The target is the ADP-ribose pyrophosphatase YjhB, a NUDIX family enzyme from Aestuariispira insulae. The site covers several strands and their neighbouring loops and helices, and the binder is a 68-residue miniprotein.

Target sequence: MIMADGERFKLPASVFVMAREAGRVLLLRRNNTGWMDGHFSLPAGRIKGGETLVSAARRELEEETSLVAKESALFLAHVLHSRNEDGQEWTGYFFECSRFDGSPYLNEPNKHDRLGWYEADQYPSPLVPYVAQALSAIRCSQPFSAYGWAATG

Starting binder: NSNSGGFMSTEELRAAVFKVLERLAREGLSPEEQYKELIYILDDVAPDEDLIRKHFDEFMEWYRRENS

Predicted complex (target, then binder):
């Protein structure tokens, strides 16, 4: 019997930033990516080695929107544990941020084609489904949710 | 399950890679430029960066056959 070196389960992490201004949330519409194009999402990205989750959230917010926030202005609001149909899992860390410098700009026009501030009861449609779940959970003060697990039956 | 979780399924990733690369090839990008742009576009939503490379290599093999 050939035993692989005990490969540990790895759980990739992504950060999301819910930037808020006057009760509204900044959303970006995906375009030209080949996946979920036309759906609105949050500024987001996979963590890179050698950075904290909050540092990654700050970086992604600036990279995608030009908004500059101090790490002390980013608060973890929700953790989403997702599983796709292939059984691959990831964890999303959703930060809220109400204090930042600059005005939002589409810094990544090859990935998004629209940016705007939206009221929670008037979010544009469609949202990326796990983003919609997380935004709803945050509104209801739920710190954690699972996505894609009920669909594995 | 077609209603996959947060990241793309393997099938969704392959479809996205091919769709993006067909566009970039039409725009005249070199394979090196295509890979850099592909990572830029998909790294945040792909379940595994190694899978992006795998599907990129599959596209390049397919593209060479179709244009030889």
């Amino acid at each position: 019997m050939i035993m692989a070196d005990g490969e540990r389960f790895k759980l990739p992490a992504s950060v999301f930033v819910m930037a808020r201004e006057a009760g509204r949330v900044l959303l970006l519409r995906r375009n030209n990516t080949g996946w979920m194009d036309g759906h609105f999402s949050l500024p987001a990205g996979r963590i890179k080695g050698g950075e904290t989750l909050v540092s990654a959230a700050r970086r992604e917010l600036e990279e995608e929107t030009s908004l500059v926030a101090k790490e002390s202005a980013l608060f973890l609001a929700h953790v989403l544990h997702s599983r796709n149909e292939d059984g691959q899992e990831w964890t999303g860390y959703f930060f809220e941020c109400s204090r930042f410098d600059g005005s939002p700009y589409l810094n990544e026009p090859n990935k998004h084609d629209r940016l705007g501030w939206y009221e929670a009861d008037q979010y544009p449609s469609p949202l990326v489904p796990y983003v919609a779940q997380a935004l709803s959970a945050i509104r209801c003060s739920q710190p954690f949710s699972a996505y894609g697990w009920a669909a594995t039956g | 399950n077609s209603n996959s979780g947060g990241f793309m399924s393997t099938e969704e990733l392959r479809a996205a890679v091919f769709k993006v690369l067909e566009r970039l090839a039409r725009e005249g990008l070199s394979p090196e430029e295509q890979y850099k742009e592909l990572i830029y576009i998909l790294d945040d939503v792909a379940p595994d960066e190694d899978l992006i490379r795998k599907h990129f290599d599959e596209f390049m093999e397919w593209y060479r056959r179709e244009n030889s």

At the start, the binder's N-terminal loop lies along target N84, E85 and W90. Its first helix meets the target loop from N32 to W35, and its second helix reaches that loop as well as target R46, N110 and K111. All structures and effects on binding described here are computed rather than measured. Substitutions are always in the binder, and each mutant is made from and compared with the current lead, initially the starting binder.

## Mutant 1

V20N+L42E+D44N+V45I alters both helices. V20 rests against target T33, which L42 only grazes, while D44 lies on target G45 and V45 on target W35. The mutant comes out far behind in the prediction. It cannot be placed reliably on the target, so no contacts explain the result, although replacing hydrophobic V20 and L42 with polar residues may contribute.

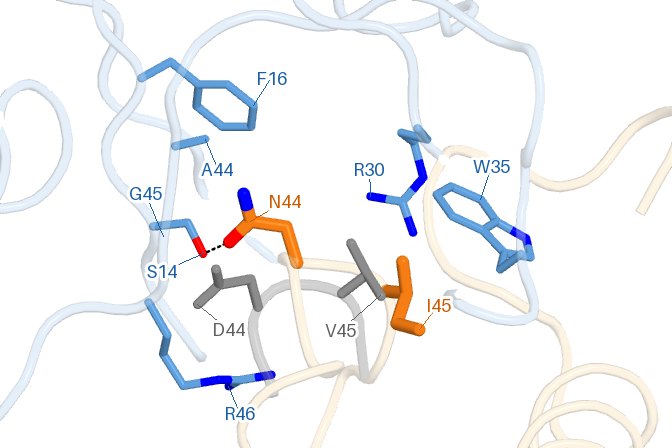
D44N and V45I are shown near target W35, G45 and R46, with old side chains gray, new ones orange and target residues blue. Here and below, any dashes link polar atoms that lie close in one sampled model; the discussion ignores those that don't recur across predictions.

## Mutant 2

In N3G+S4G+M8I+E11R, the outgoing N3 and S4 make only glancing contacts, including with target Y147. M8 touches target W35 and hydrogen-bonds through its backbone to target N84, and E11 has no steady partner. The modelled interaction gets stronger, and this mutant becomes the current lead.

R11 forms a salt bridge with target E85, and I8 keeps the methionine's contacts. In a shifted pose, the backbones of G3 and G5 bond to target S41 and S14, respectively, though E12 loses its hydrogen bond to target W35. Charge pairing and a more flexible loop may both help, but their effects cannot be separated.

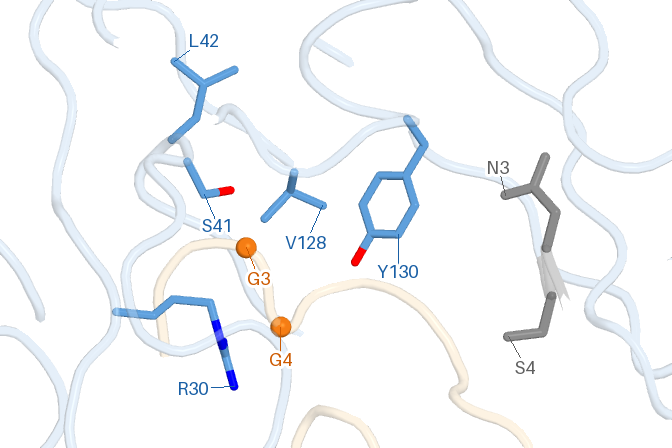
N3G and S4G appear near target R30, S41 and Y130, with the old binder laid onto the new pose.

## Mutant 3

S9K replaces a serine that sits against target E85 and hydrogen-bonds to it. The substitution is predicted to be damaging. Lysine makes a salt bridge with E85, but I8 loses its backbone bond to target N84 and E12 leaves target W35. The longer side chain probably disturbs the fit of its neighbours.

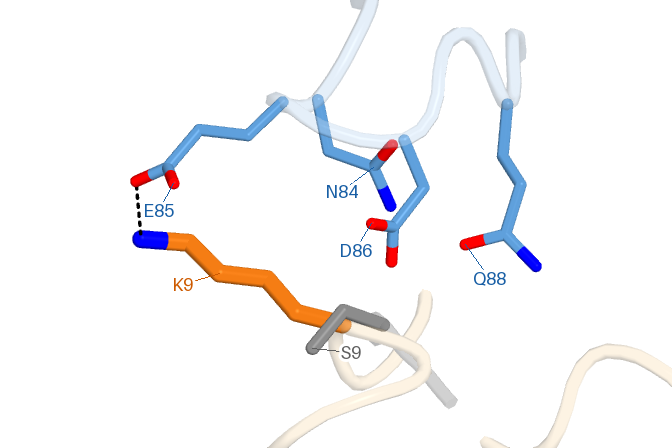
S9K is shown beside target N84, E85 and D86.

## Mutant 4

S9D+R11K+E37K+L42R changes S9 and R11, both partners of target E85, along with E37, which hydrogen-bonds to target N110, and L42, at the edge of target T33. The modelled interaction gets much weaker, and no dependable pose emerges. Aspartate might repel E85, but no single substitution can be blamed.

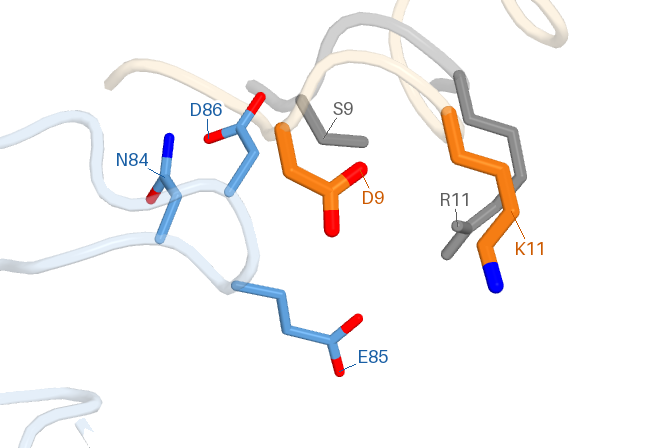
S9D and R11K are drawn with target N84, E85 and D86.

## Mutant 5

S2H+I8V+R11E+E37G affects S2, loosely adjacent to target A44, E64 and H112, and I8, which contacts target W35 and N84. R11 and E37 pair with target E85 and N110, respectively. The prediction puts this mutant far behind.

H2 gains hydrogen bonding to E64 and lies against H112, and V8 preserves the isoleucine's contacts, but E11 and G37 have no steady partners. The lost polar contacts, with an acid returned near E85, plausibly outweigh the gain.

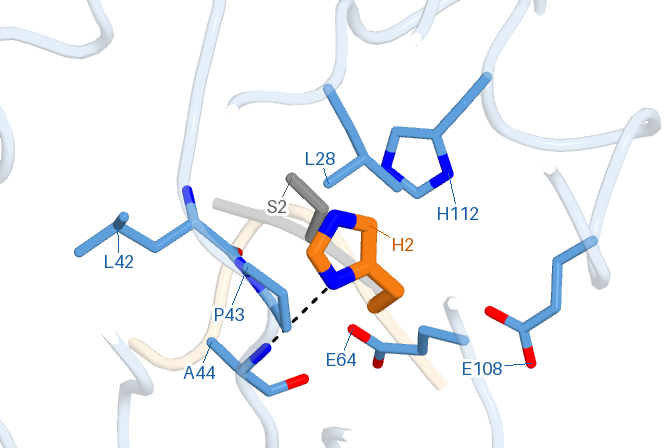
S2H is shown near target E64, E108 and H112.

## Mutant 6

A16T enlarges a first-helix alanine that sits on target G34. The modelled interaction weakens. Threonine still meets G34, but the pose shifts and hydrogen bonds to target S14, N84 and E85 disappear. A helix lying this close to a glycine probably has little room for a branched side chain.

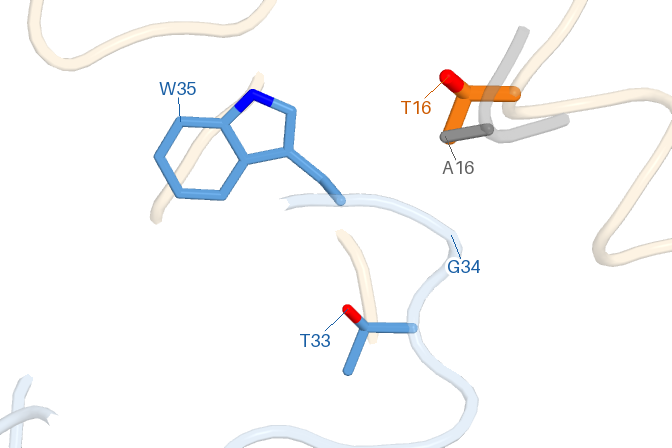
A16T appears beside target T33, G34 and W35.

## Mutant 7

R23Y replaces a first-helix arginine that lies along target N32 and hydrogen-bonds to its backbone. This mutant comes out behind in the prediction. Tyrosine only brushes N32, and binder V45 loses contact with target W35. The rigid ring seems unable to reproduce the bond made by the flexible arginine.

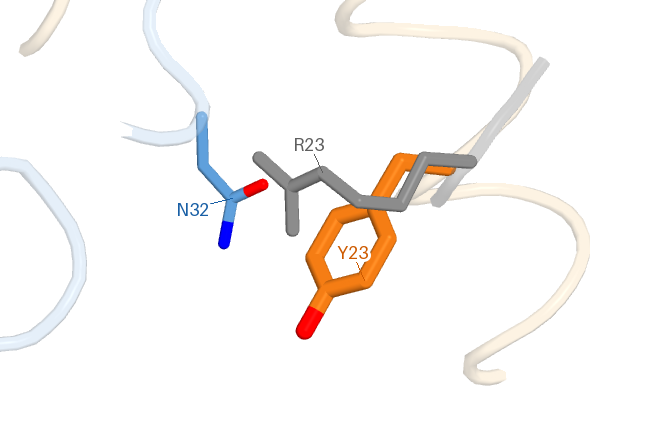
R23Y is drawn with target N32.

## Mutant 8

F7P changes a loop phenylalanine that contacts target P12, R46 and W90 and bonds through its backbone to target N84. The substitution is predicted to be advantageous and is carried forward. Proline keeps the N84 bond and rests against target Q88 and W90, while G5 gains a backbone bond to target Y130. By restricting the backbone, proline may hold the loop in a shape suited to the site.

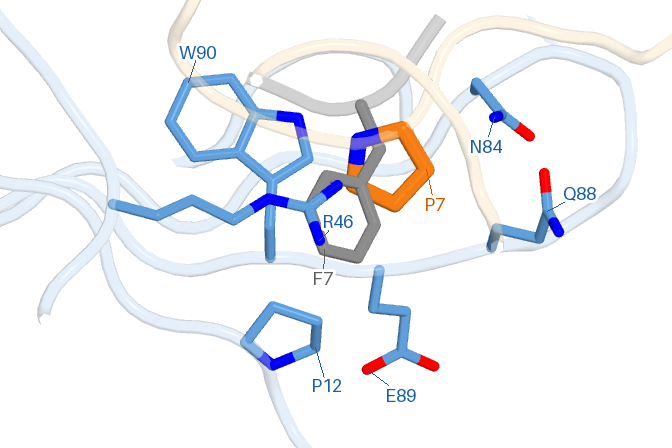
F7P is shown among target P12, N84, Q88 and W90.

## Mutant 9

V20T swaps a methyl group for a hydroxyl where the first helix presses on target T33. The predicted damage is large. Threonine only skims target T33 and G34, and binder K19 loses contact with G34. Because valine and threonine are similar in shape, the result suggests a need for nonpolar surface here.

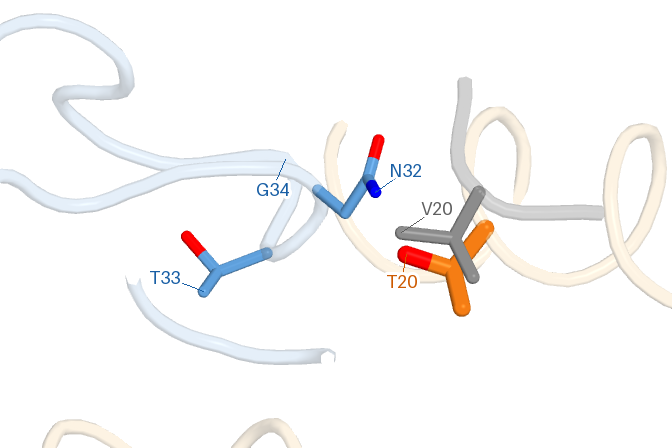
V20T appears next to target N32, T33 and G34.

## Mutant 10

G5L+Y40A replaces the glycine whose backbone bonds to target S14 and Y130, and a second-helix tyrosine that hydrogen-bonds to target E108 and K111. The modelled interaction gets weaker. The pose shifts, leaving L5 loosely near target R83 and Y147, while A40 scarcely reaches target N110 and K111. Either the displaced loop or the missing ring could be responsible.

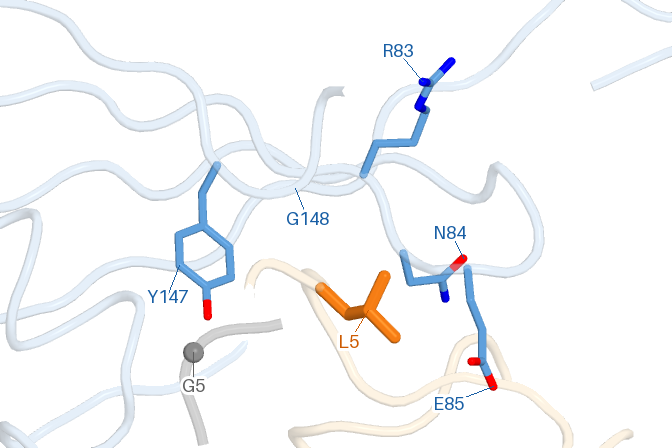
G5L is shown near target R83, N84 and Y147, with the old binder laid onto the new pose.

## Mutant 11

D43S removes a second-helix charge that has only marginal contact with target R46 in the current lead. It is predicted to be tolerated, with essentially no change, and is not carried forward. Serine is equally peripheral, suggesting that the aspartate contributes little in this pose.

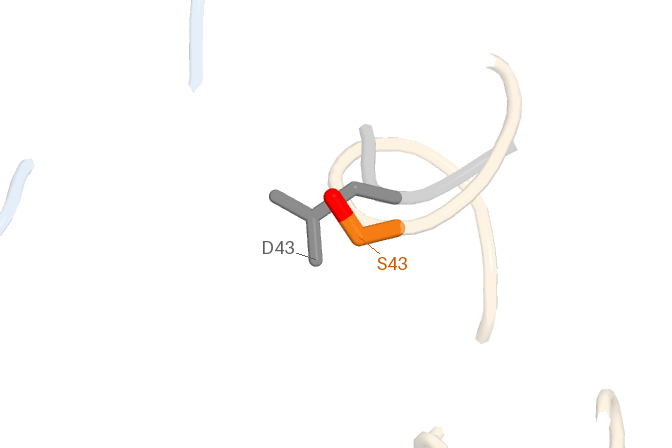
D43S is shown with no target residue close enough to be drawn.

## Mutant 12

R11N+V20N+I41K+A46I alters the arginine paired with target E85, the V20 and I41 side chains on target T33, and A46, whose backbone bonds to target R46. The mutant falls far behind in the prediction.

In a shifted pose, N20 bonds to the target backbone at T33 and K41 at N32 and N110, and binder D43 gains a salt bridge to R46. However, N11 has no steady partner, I46 hardly meets R46, and G5 loses its bonds. The new polar contacts apparently cannot replace the lost packing and loop anchoring.

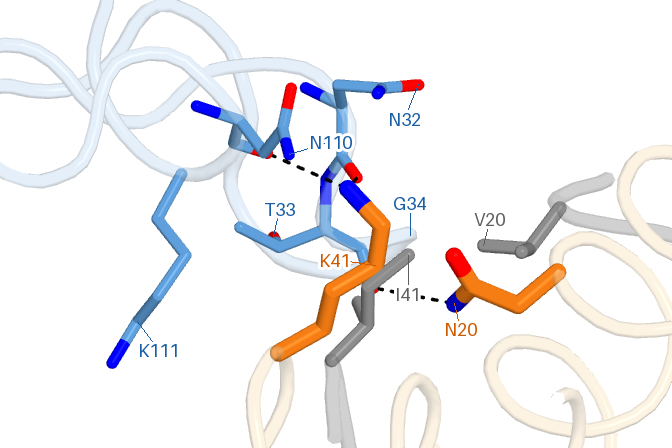
I41K and V20N are drawn with target N32, T33 and N110.

## Mutant 13

L42Q changes a second-helix leucine that only grazes target T33. The modelled interaction becomes much weaker. Glutamine bonds to the T33 backbone, but the pose moves, separating G5, K19 and P47 from target Y130, G34 and Q88, respectively. Leucine may support the binder's own hydrophobic packing, which would also fit the mutants containing L42E and L42R.

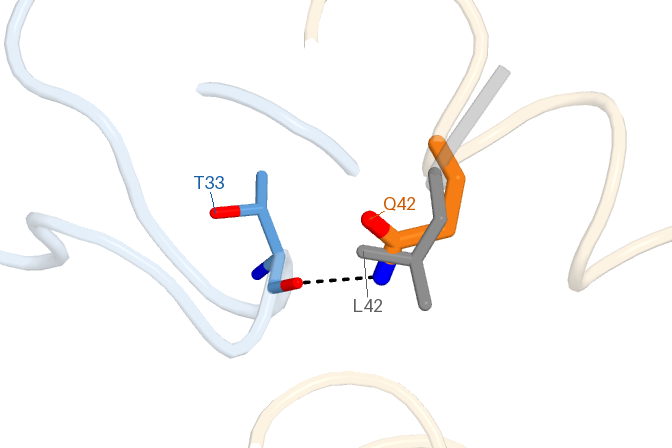
L42Q appears beside target T33.

## Mutant 14

In S2T+G3L+G5E+A16V, the outgoing S2 has no steady partner and G3 lightly touches target R30 and S41. G5 bonds to target S14 and Y130, and A16 sits on target G34. The combination is predicted to be severely damaging.

T2 and L3 find no lasting contact, the E5 backbone bonds to target Y147, and V16 meets target G34 and W35. The shifted pose costs V20 and R23 their packing. Added bulk at positions 5 and 16 is a plausible cause, consistent with mutants 6 and 10.

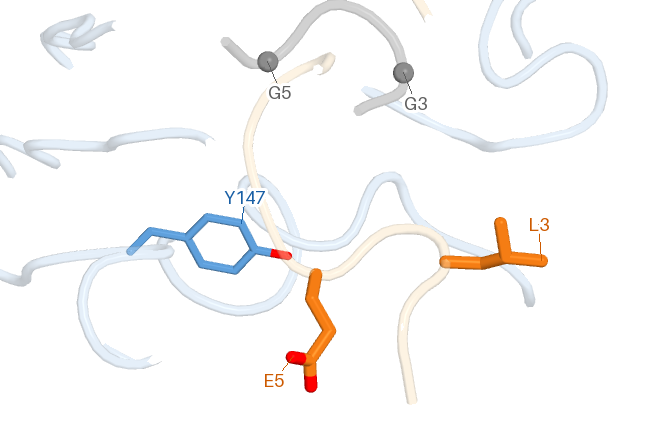
G5E and G3L are shown with target Y147, the old binder laid onto the new pose.

## Mutant 15

N1G+V45L replaces the unengaged first residue and a second-helix valine that, in the current lead, only brushes target R46. This mutant comes out ahead in the prediction and becomes the current lead.

The G1 backbone bonds to target E60 and K111, and L45 reaches target W35, although P7 loses contact with target Q88. Leucine's longer nonpolar side chain probably suits the tryptophan ring, but the anchored terminus could equally explain the gain.

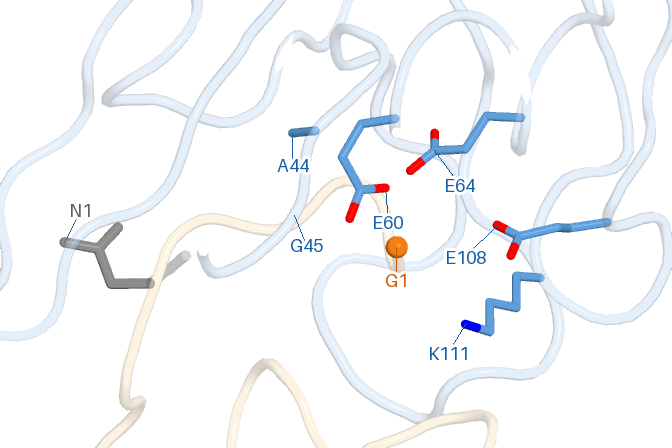
N1G is shown near target E60, E64 and K111, with the old binder laid onto the new pose.

## Mutant 16

D44E lengthens an aspartate that lies against target R46 and hydrogen-bonds with it, close to the like charge of target E60. The predicted interaction weakens. Glutamate trades the R46 contacts for a salt bridge with target R30 and approaches another acid, target E64, while G1 loses its bond to target K111. The shorter side chain appears better matched to the R46 backbone.

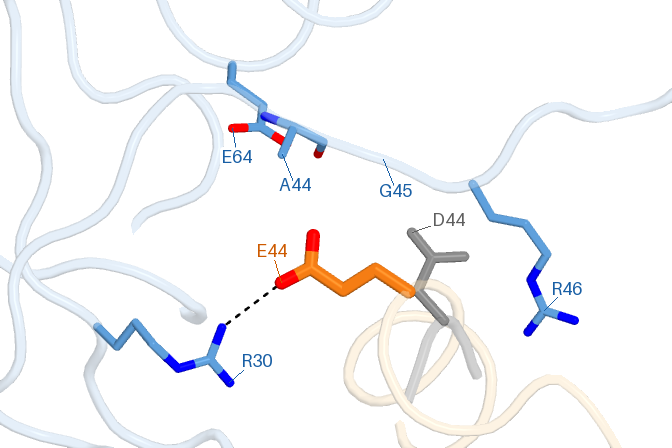
D44E is drawn among target R30, R46 and E64.

## Mutant 17

G5A+D43N+L45K+A46S alters G5, bonded to target S14 and Y130, and L45, resting on target W35. D43 lies at the fringe of target R46, to which the A46 backbone bonds. The mutant comes out behind in the prediction.

A5 touches Y130 without the backbone bonds, N43 has no steady partner, and S46 loses the R46 bond. K45 still meets W35 but brings positive charge near target R30. Lost hydrogen bonds and repulsion may both contribute.

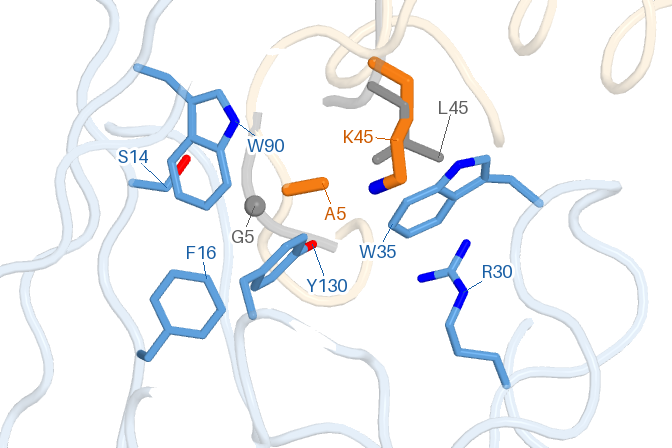
G5A and L45K appear with target S14, R30, W35 and Y130.

## The final design and what the predictions favor

The best design is mutant 15, which combines N3G+S4G+M8I+E11R, F7P and N1G+V45L. It comes out far ahead of the starting binder in the prediction, with a confidently modelled interface.

Final binder: GSGGGGPISTRELRAAVFKVLERLAREGLSPEEQYKELIYILDDLAPDEDLIRKHFDEFMEWYRRENS

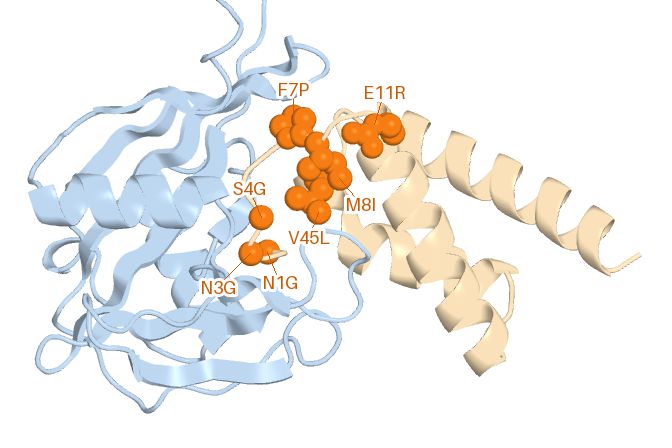
The whole final complex is shown with the target pale blue, the binder pale orange and side chains that differ from the start as orange spheres.

The predictions favor a glycine-rich N-terminal loop that bonds through its backbone, with G1 at target E60 and K111 and G5 at target S14 and Y130, although these positions are only tested in combinations. Proline is preferred to phenylalanine at position 7, beside target W90, and nonpolar I8 meets target W35. Target E85 is best served by a small hydrogen-bonding residue at position 9 and, probably, arginine at 11.

Along the target loop from N32 to W35, the favored helices offer small A16, nonpolar V20 and hydrogen-bond donor R23, with hydrophobic L42 apparently in a supporting role. Nonpolar I41 and L45 also cover this loop, and E37 and Y40 engage target N110 and K111, though none is tested alone. The short acid D44 suits target R46, whereas position 43 tolerates serine.

The predictions disfavor added bulk at positions 5 and 16, polar residues at 20 and 42, and possibly like charges near target E85 or R30. They also disfavor a new salt bridge or hydrogen bond that comes at the cost of existing backbone bonds and close packing.